Client: How does the starting design sit on its target, the Giardia intestinalis homolog of the 60S ribosome subunit biogenesis protein NIP7?

Target: MRELKPEEVETVFGKLAKYIGKNVEKLIDRNDGKYVFRVLKDRVYYMSQQLEKMASNIPRKQLIGSGLLIGKFTHHKKFHIKITALPLLAVFAPYRIRITPASELSFLYKNDVMKSHITHMSEGIPDNAGVVIVSADDQPVGFGVTTKSGNEALNSDPASKIVIHQADVGEFLRDQDTMF

Starting binder: ESEALRRLRREIFRFGLRVLREKPSREEIRRRLEEFVEEAKRRYDPDDPEIMVLLYGFEEFMRDWAEAMERQRQ

Folding the sequences together gives this model.
């Protein structure tokens, strides 16, 4: 595995910052030690420094992956965050939206979140902000991007689209290779 | 890819499915994870770097999952 190039750091951290904001630097120096980002082919992984040292003992051709798959680069040098990043986003992202049990299935089928689906929102959510979607049981179920600020969403019609779907945990069920 | 590595990957997948389906508390997840890791250390070769990288990577993933659930309650 190799380090991110400077332009790759800007791209990956720019995408993560949509969800985590200025706290992206907290991903490196965590309470339980240092963490690193590494690249294998087009995939970006995140892991403890200890795990990265263990992975360095595996020949690159044999290494399938190590740690948390954050996402993948595209042919156009863009970066897409994958559902496997959800635990990291859920820990560090300031903005969350809770949805009804009935609407959870709709979200897991890649549908956007409507005003009527929402039971709670974090305070101060901007428009065009990354948010984590949680179930009625507060289990993270995916993430998306807001179309309106939290205040605007409160005053919206029940059928108004509030969050554009980006990823959901149903992807684990459909693609076992994305787990690890 | 070894047969042992494929077997561990399937066990990890099944663990994840149970968490998604059963929605256990964060304390239950931590307890199940500890038991899973200790059992895997007994059944798999601790000197196999591919096995240990997969196992400890999964442990890091699931610790963040449990912490994320704790944070939702605050």
């Amino acid at each position: 595995m190799r380090e991110l190039k400077p332009e790759e750091v800007e791209t990956v951290f720019g995408k993560l910052a949509k969800y985590i904001g200025k706290n992206v630097e907290k991903l490196i120096d965590r309470n339980d030690g240092k963490y690193v980002f590494r690249v294998l082919k087009d995939r970006v992984y995140y892991m403890s420094q200890q795990l990265e040292k263990m992975a360095s003992n595996i020949p690159r051709k044999q290494l399938i992956g190590s740690g948390l798959l954050i996402g993948k680069f595209t042919h156009h040098k863009k970066f897409h965050i994958k559902i496997t990043a959800l635990p990291l986003l859920a820990v560090f992202a300031p903005y969350r939206i809770r949805i009804t049990p009935a609407s959870e299935l709709s979200f897991l089928y890649k549908n956007d979140v409507m005003k009527s689906h929402i039971t709670h929102m974090s305070e101060g959510i901007p428009d065009n902000a990354g948010v984590v979607i949680v179930s009625a049981d507060d289990q993270p179920v995916g993430f998306g991007v807001t179309t309106k600020s939290g205040n605007e969403a409160l005053n919206s019609d029940p059928a108004s689209k509030i969050v554009i779907h980006q990823a959901d945990v149903g992807e684990f069920l459909r693609d076992q290779d994305t787990m690890f | 890819e070894s047969e042992a590595l494929r077997r561990l990957r399937r066990e990890i997948f099944r663990f994840g499915l149970r968490v998604l389906r059963e929605k256990p508390s964060r304390e239950e997840i931590r307890r199940r994870l500890e038991e899973f890791v200790e059992e895997a250390k007994r059944r798999y070769d601790p000197d196999d770097p591919e096995i240990m990288v997969l196992l400890y990577g999964f442990e890091e993933f699931m610790r963040d999952w449990a912490e994320a659930m704790e944070r939702q309650r605050q």

Consultant: This 74-residue minibinder binds in the model mainly through helices 1 and 3. Helix 1 lies against the target's C-terminal stretch, from V169 to F180, while helix 3 runs from the target's I58 past P87 to R96. All structures and binding outcomes here are computed, with no experiment behind them.

Client: What happens with V53M and E67Y?

Consultant: The binder's V53 nestles among the target's L51, M54, A55, I58 and S66, and its E67 touches target V91. Predicted affinity falls sharply, and no reliable pose emerges. Methionine may be too long for valine's niche, though the tyrosine could also contribute.

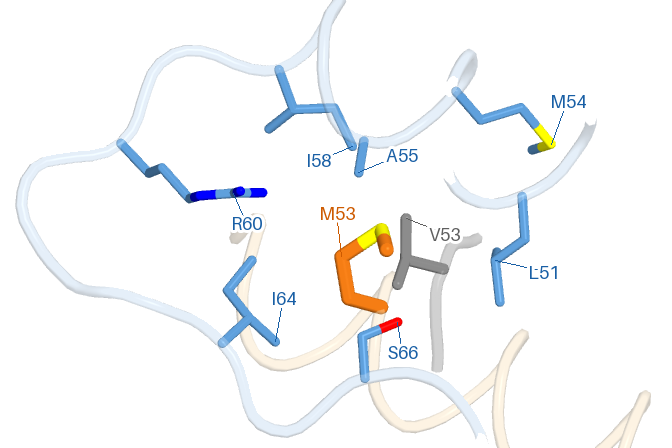
V53M near target L51, M54, A55 and I58, with the old side chain gray, the new one orange and target residues blue. In every panel, a dashed line is a polar contact in that particular model; the description keeps to bonds found in a majority of the models.

Client: And F58P alone?

Consultant: The binder's F58 rests against target F180. Predicted affinity falls steeply, leaving no dependable pose. Proline removes the aromatic ring and cannot donate a backbone hydrogen bond, so it probably disrupts helix 3 as well.

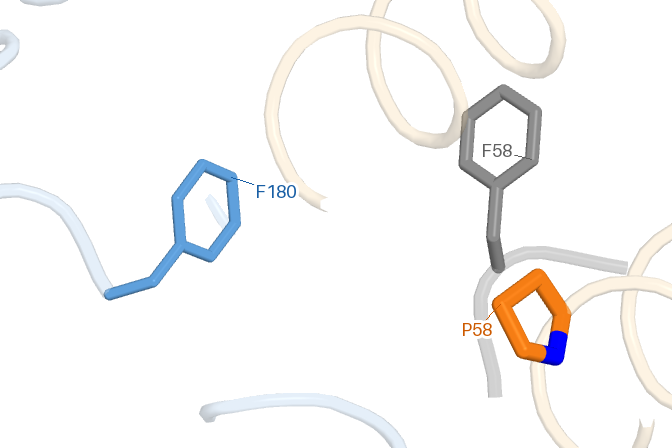
F58P beside target F180.

Client: How about R9K with M69Y?

Consultant: The binder's R9 hydrogen-bonds to the backbone of target F180, and M69 grazes target D138 and P140. Here predicted affinity falls. K9 touches F180 without that bond, and Y69 meets target Q139. The binder's I12 and F58 lose F180, and L20 loses target F172, suggesting a looser hold on the C-terminal stretch.

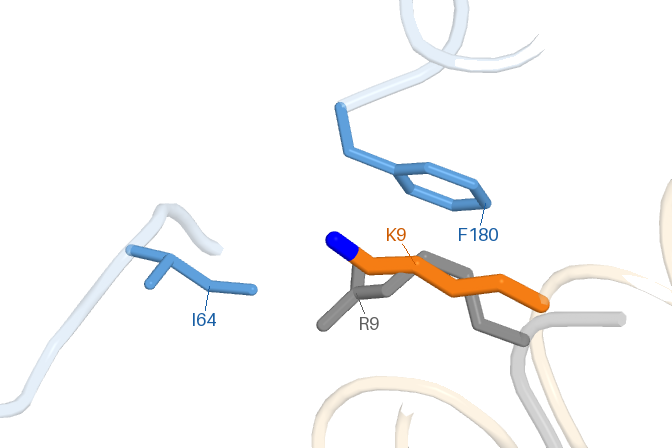
R9K with target I64 and F180.

Client: What do L20K and E60W do?

Consultant: The binder's L20 lies on target V169 and F172, while E60 hydrogen-bonds to the side chain and backbone of target S48 and touches L51. There is a large fall in predicted affinity, and the model cannot place the binder with confidence. A charge on a greasy patch and a bulky ring beside S48 are both plausible causes.

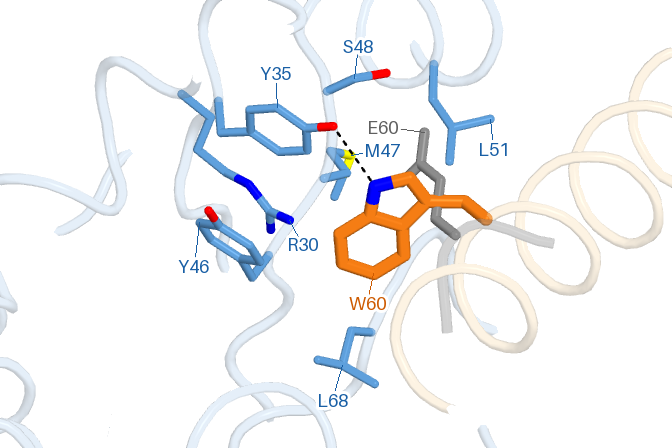
E60W among target Y35, S48 and L51.

Client: What about E1M and F58A?

Consultant: The binder's E1 touches target I64, and F58 contacts target F180. Predicted affinity falls. M1 keeps the I64 contact, but A58 has no steady partner and the pose shifts. Binder R9 and R10 pick up contacts, while I12 and L20 lose their hydrophobic ones. Removing the ring is the likelier cause.

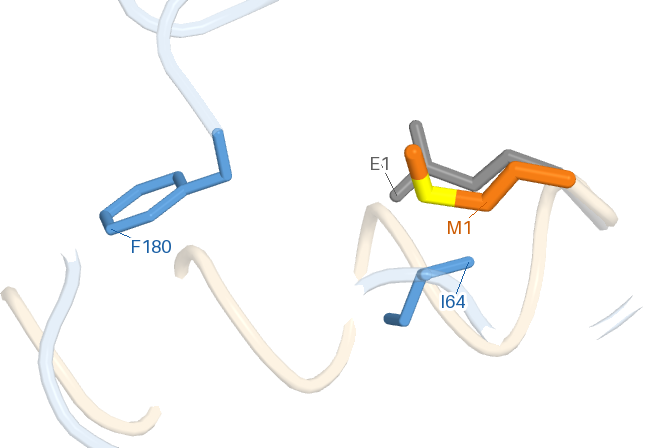
E1M near target I64 and F180, with the old binder laid onto the new pose.

Client: And G16S with M52I?

Consultant: Both binder residues are marginal, G16 brushing target M179 and M52 brushing target M54. The pair makes predicted affinity fall. S16 now presses on M179, I52 remains marginal, and binder Y56 gains target Q50 and L51. However, binder K23 loses its salt bridge to target E104, and E60 loses L51 and the S48 backbone. Those losses may outweigh the gains.

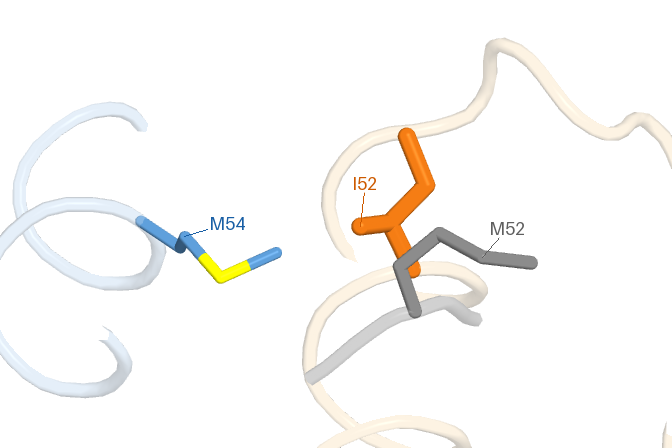
M52I beside target M54.

Client: How do I12F and E60Y fare?

Consultant: The binder's I12 leans on target F180, and E60 holds target S48 and L51. Predicted affinity falls with these edits. The binder adopts a different pose, where F12 has no stable contact and Y60 hydrogen-bonds to target Y35 and Q50. The larger rings may not fit the original arrangement.

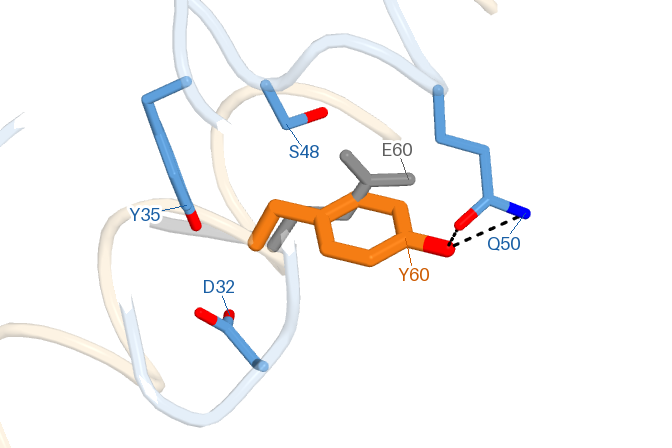
E60Y with target Y35, S48 and Q50, the old binder laid onto the new pose.

Client: What about F13M?

Consultant: The binder's F13 sits against target Q176 and M179. Predicted affinity rises, making this design the current lead. M13 touches the same residues, so the contacts do not explain the gain. A flexible chain may simply fit better than a rigid ring.

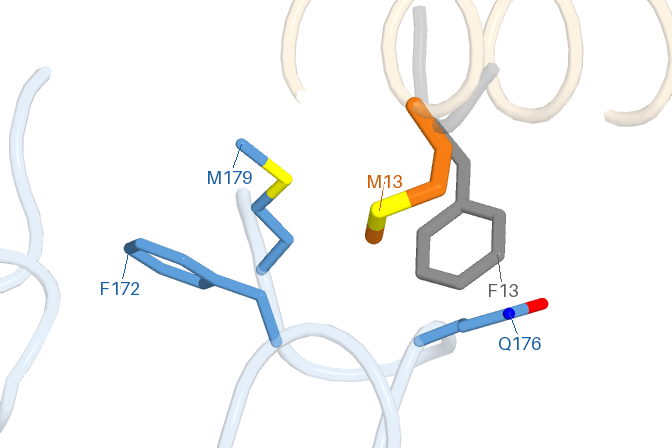
F13M near target F172, Q176 and M179.

Client: And adding L20I and F58Y?

Consultant: In the current lead, binder L20 covers target V169 and F172, and its backbone hydrogen-bonds to Q139. Binder F58 meets target F180. Predicted affinity falls a long way. Y58 keeps F180, but I20 retains only F172. That points toward isoleucine, whose branch near the backbone may suit this patch poorly.

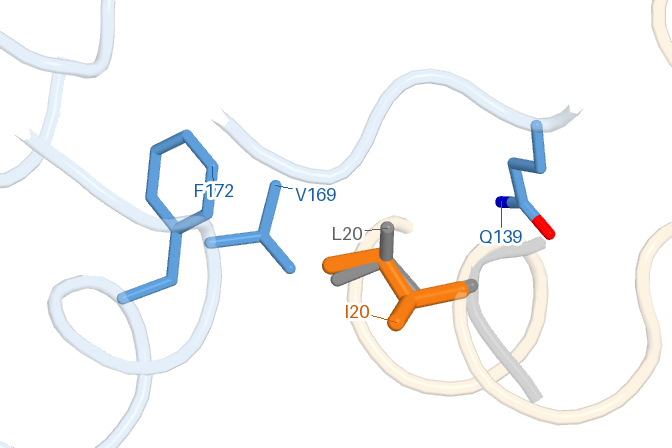
L20I with target Q139, V169 and F172.

Client: What comes of V53E and R71E?

Consultant: The binder's V53 fills the niche around target M54 and I58, and R71 touches target V91 and hydrogen-bonds to its backbone. The fall in predicted affinity is severe, with no trustworthy pose. Glutamate would bury a charge at position 53 and could not donate arginine's hydrogen bond at 71, so either edit might be responsible.

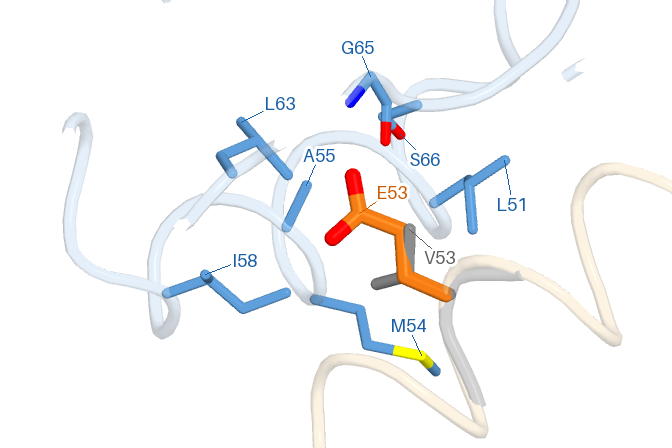
V53E among target L51, M54, A55 and I58, with the variant laid onto the earlier pose.

Client: How about K23R and D64L?

Consultant: The binder's K23 forms a salt bridge with target D137 and touches Q139. Its D64 pairs with target R30 and lies on P87. Predicted affinity rises, and both edits join F13M in the current lead. R23 bridges to target E104 as well as D137, L64 covers target P87 and L88, and binder E67 takes over R30. Arginine's broad charged tip suits paired acids, and leucine suits a nonpolar surface, so both may help.

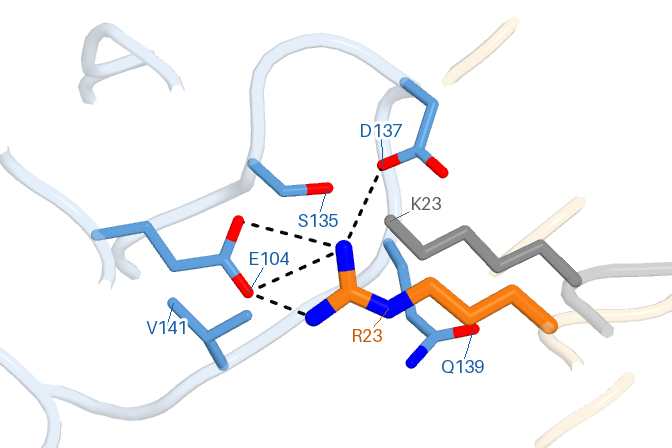
K23R with target E104, D137 and Q139.

Client: And R23T with E60Y?

Consultant: The binder's R23 holds target E104, D137 and Q139, while E60 bonds to target S48 and touches L51. This time predicted affinity falls heavily. T23 keeps only Q139, and Y60 turns toward target R30, Y35 and Y46. Binder R9 gains a bond to the target's F180 backbone. Losing the salt bridges probably hurts, although E60Y also appeared in an earlier weaker design.

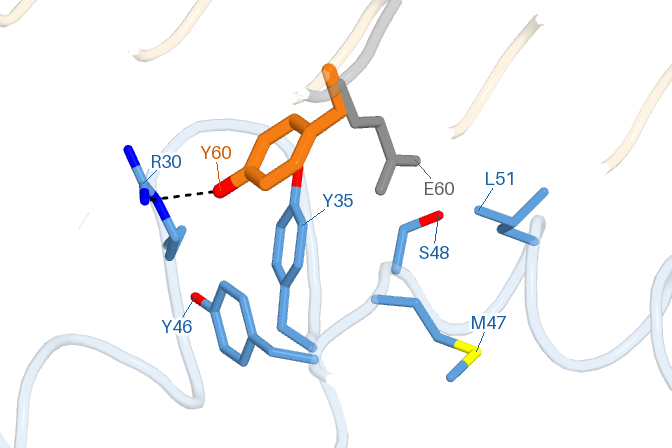
E60Y near target R30, Y35, Y46 and S48.

Client: What about E60I and F61Y?

Consultant: The binder's E60 has those same S48 and L51 contacts, and F61 sits on target L68, T84 and P87. Predicted affinity is essentially unchanged, so the current lead stays. I60 touches target Y35, while Y61 keeps L68 and P87 and trades T84 for M179 and F180. Binder R23 adds a bond to target S135. The S48 bonds seem dispensable, unless these gains offset their loss.

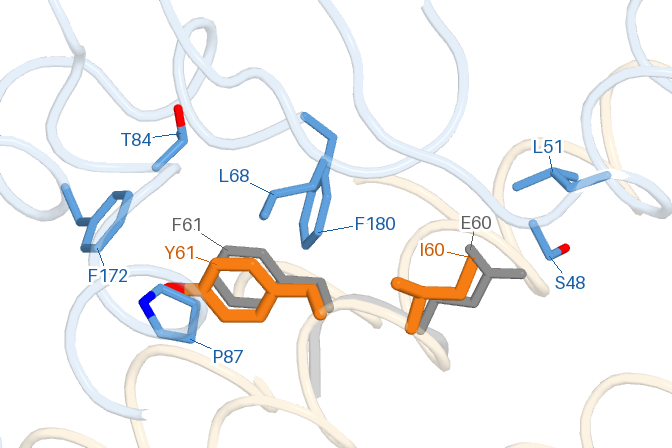
F61Y and E60I with target S48, L68, P87 and F180.

Client: What happens with F58Y and M69R?

Consultant: The binder's F58 contacts target F180, and M69 now touches target Q139. Predicted affinity rises, so the current lead takes on both edits. Y58 keeps F180, and R69 hydrogen-bonds to the backbone of target D137 and D138. Binder M13 and L17 gain F180 and R9 gains M179, though the I12 contact with F180, the M13 contact with Q176 and the E67 salt bridge fade. Arginine plausibly suits this acidic loop, but neither edit is tested alone. Tyrosine's tolerance here does strengthen the earlier suspicion of L20I.

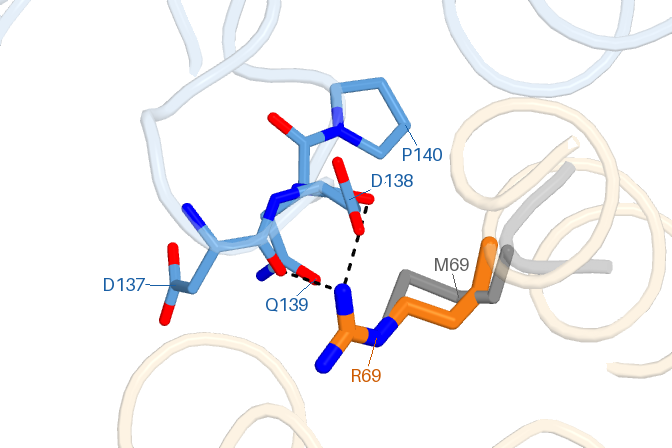
M69R beside target D137, D138 and Q139.

Client: And L17I with E67I?

Consultant: The binder's L17 rests on target L173 and F180, while E67 only skims target V91. For this pair, predicted affinity falls. I67 makes firmer contact with V91, but I17 exchanges its partners for target Q176. Binder M13 loses F180 and R9 loses M179. Weaker hydrophobic packing along helix 1 is a likely explanation.

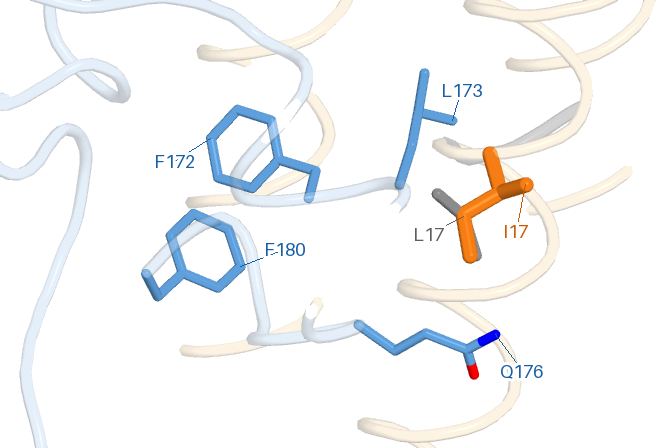
L17I among target L173, Q176 and F180.

Client: How do I12V and R69K do?

Consultant: The binder's I12 hardly reaches target F180, and R69 bonds to the backbone of target D137 and D138. Predicted affinity falls relative to the current lead. V12 has no lasting contact, K69 bonds to target Q139 instead, and binder M13 and L17 lose F180. Lysine keeps the charge but may lack arginine's geometry, and the smaller valine could also unsettle helix 1.

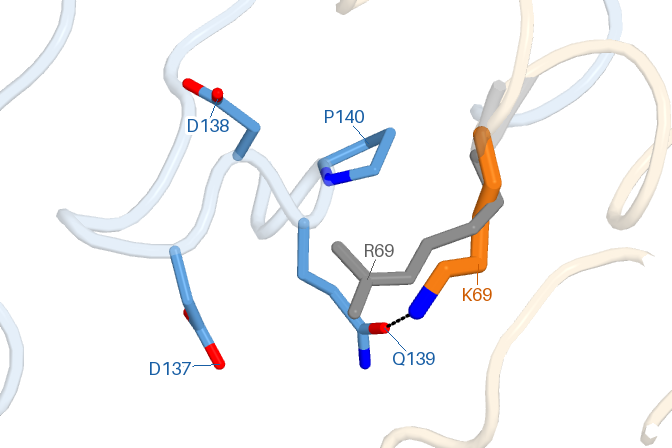
R69K with target D137, D138 and Q139.

Client: What about R9F and L64K?

Consultant: The binder's R9 lies against target M179, and L64 covers target P87, L88 and V91. Predicted affinity falls drastically, and no convincing pose is found. Lysine would put a positive charge on nonpolar surface near target R30, which could explain it, though R9F cannot be excluded.

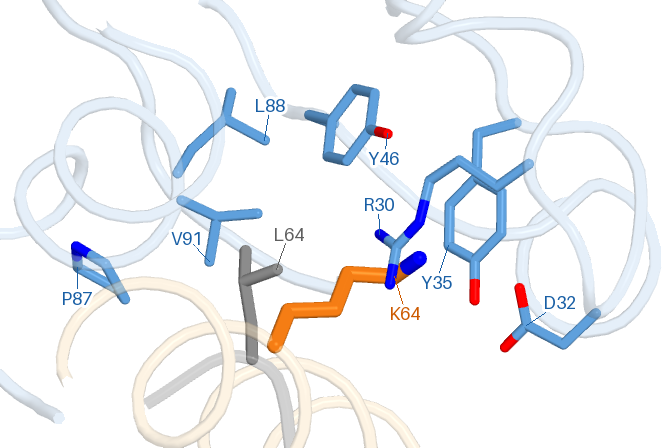
L64K near target R30, P87, L88 and V91, with the variant laid onto the earlier pose.

Client: Which design is best overall?

Consultant: The one carrying F13M, K23R, F58Y, D64L and M69R. Its predicted affinity is far above the start's, and its interface is modelled with confidence.

Final binder: ESEALRRLRREIMRFGLRVLRERPSREEIRRRLEEFVEEAKRRYDPDDPEIMVLLYGYEEFMRLWAEARERQRQ

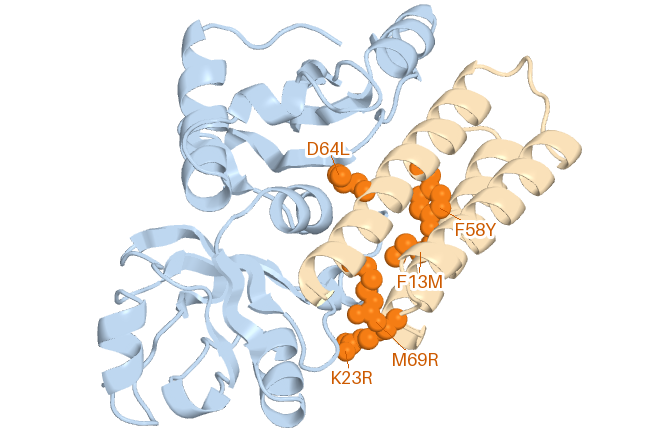
The final complex, with the target pale blue, the binder pale orange and side chains that differ from the start as orange spheres.

Client: So what does this target want from a binder?

Consultant: The predictions favor a hydrophobic center with arginines at its edge. Along helix 1, they favor methionine at binder position 13 and leucines at 17 and 20, covering the target's V169, F172, L173, M179 and F180. Along helix 3, they favor a compact valine at 53, aromatic rings at 58 and 61 near target F180 and P87, and leucine at 64 over target P87, L88 and V91. Arginines at binder positions 23 and 69 suit the target's E104, D137 and D138, and the arginine kept at 71 bonds to the V91 backbone.

The predictions argue against proline or alanine at binder position 58, a longer or charged residue at 53, lysine at 20 or 64, isoleucine at 17 or 20, and replacing the arginines at 23 and 69. Position 60 appears to accept glutamate or isoleucine more readily than a large ring. Only F13M and F58P are tested alone, so the other preferences are inferences from paired edits and modelled contacts.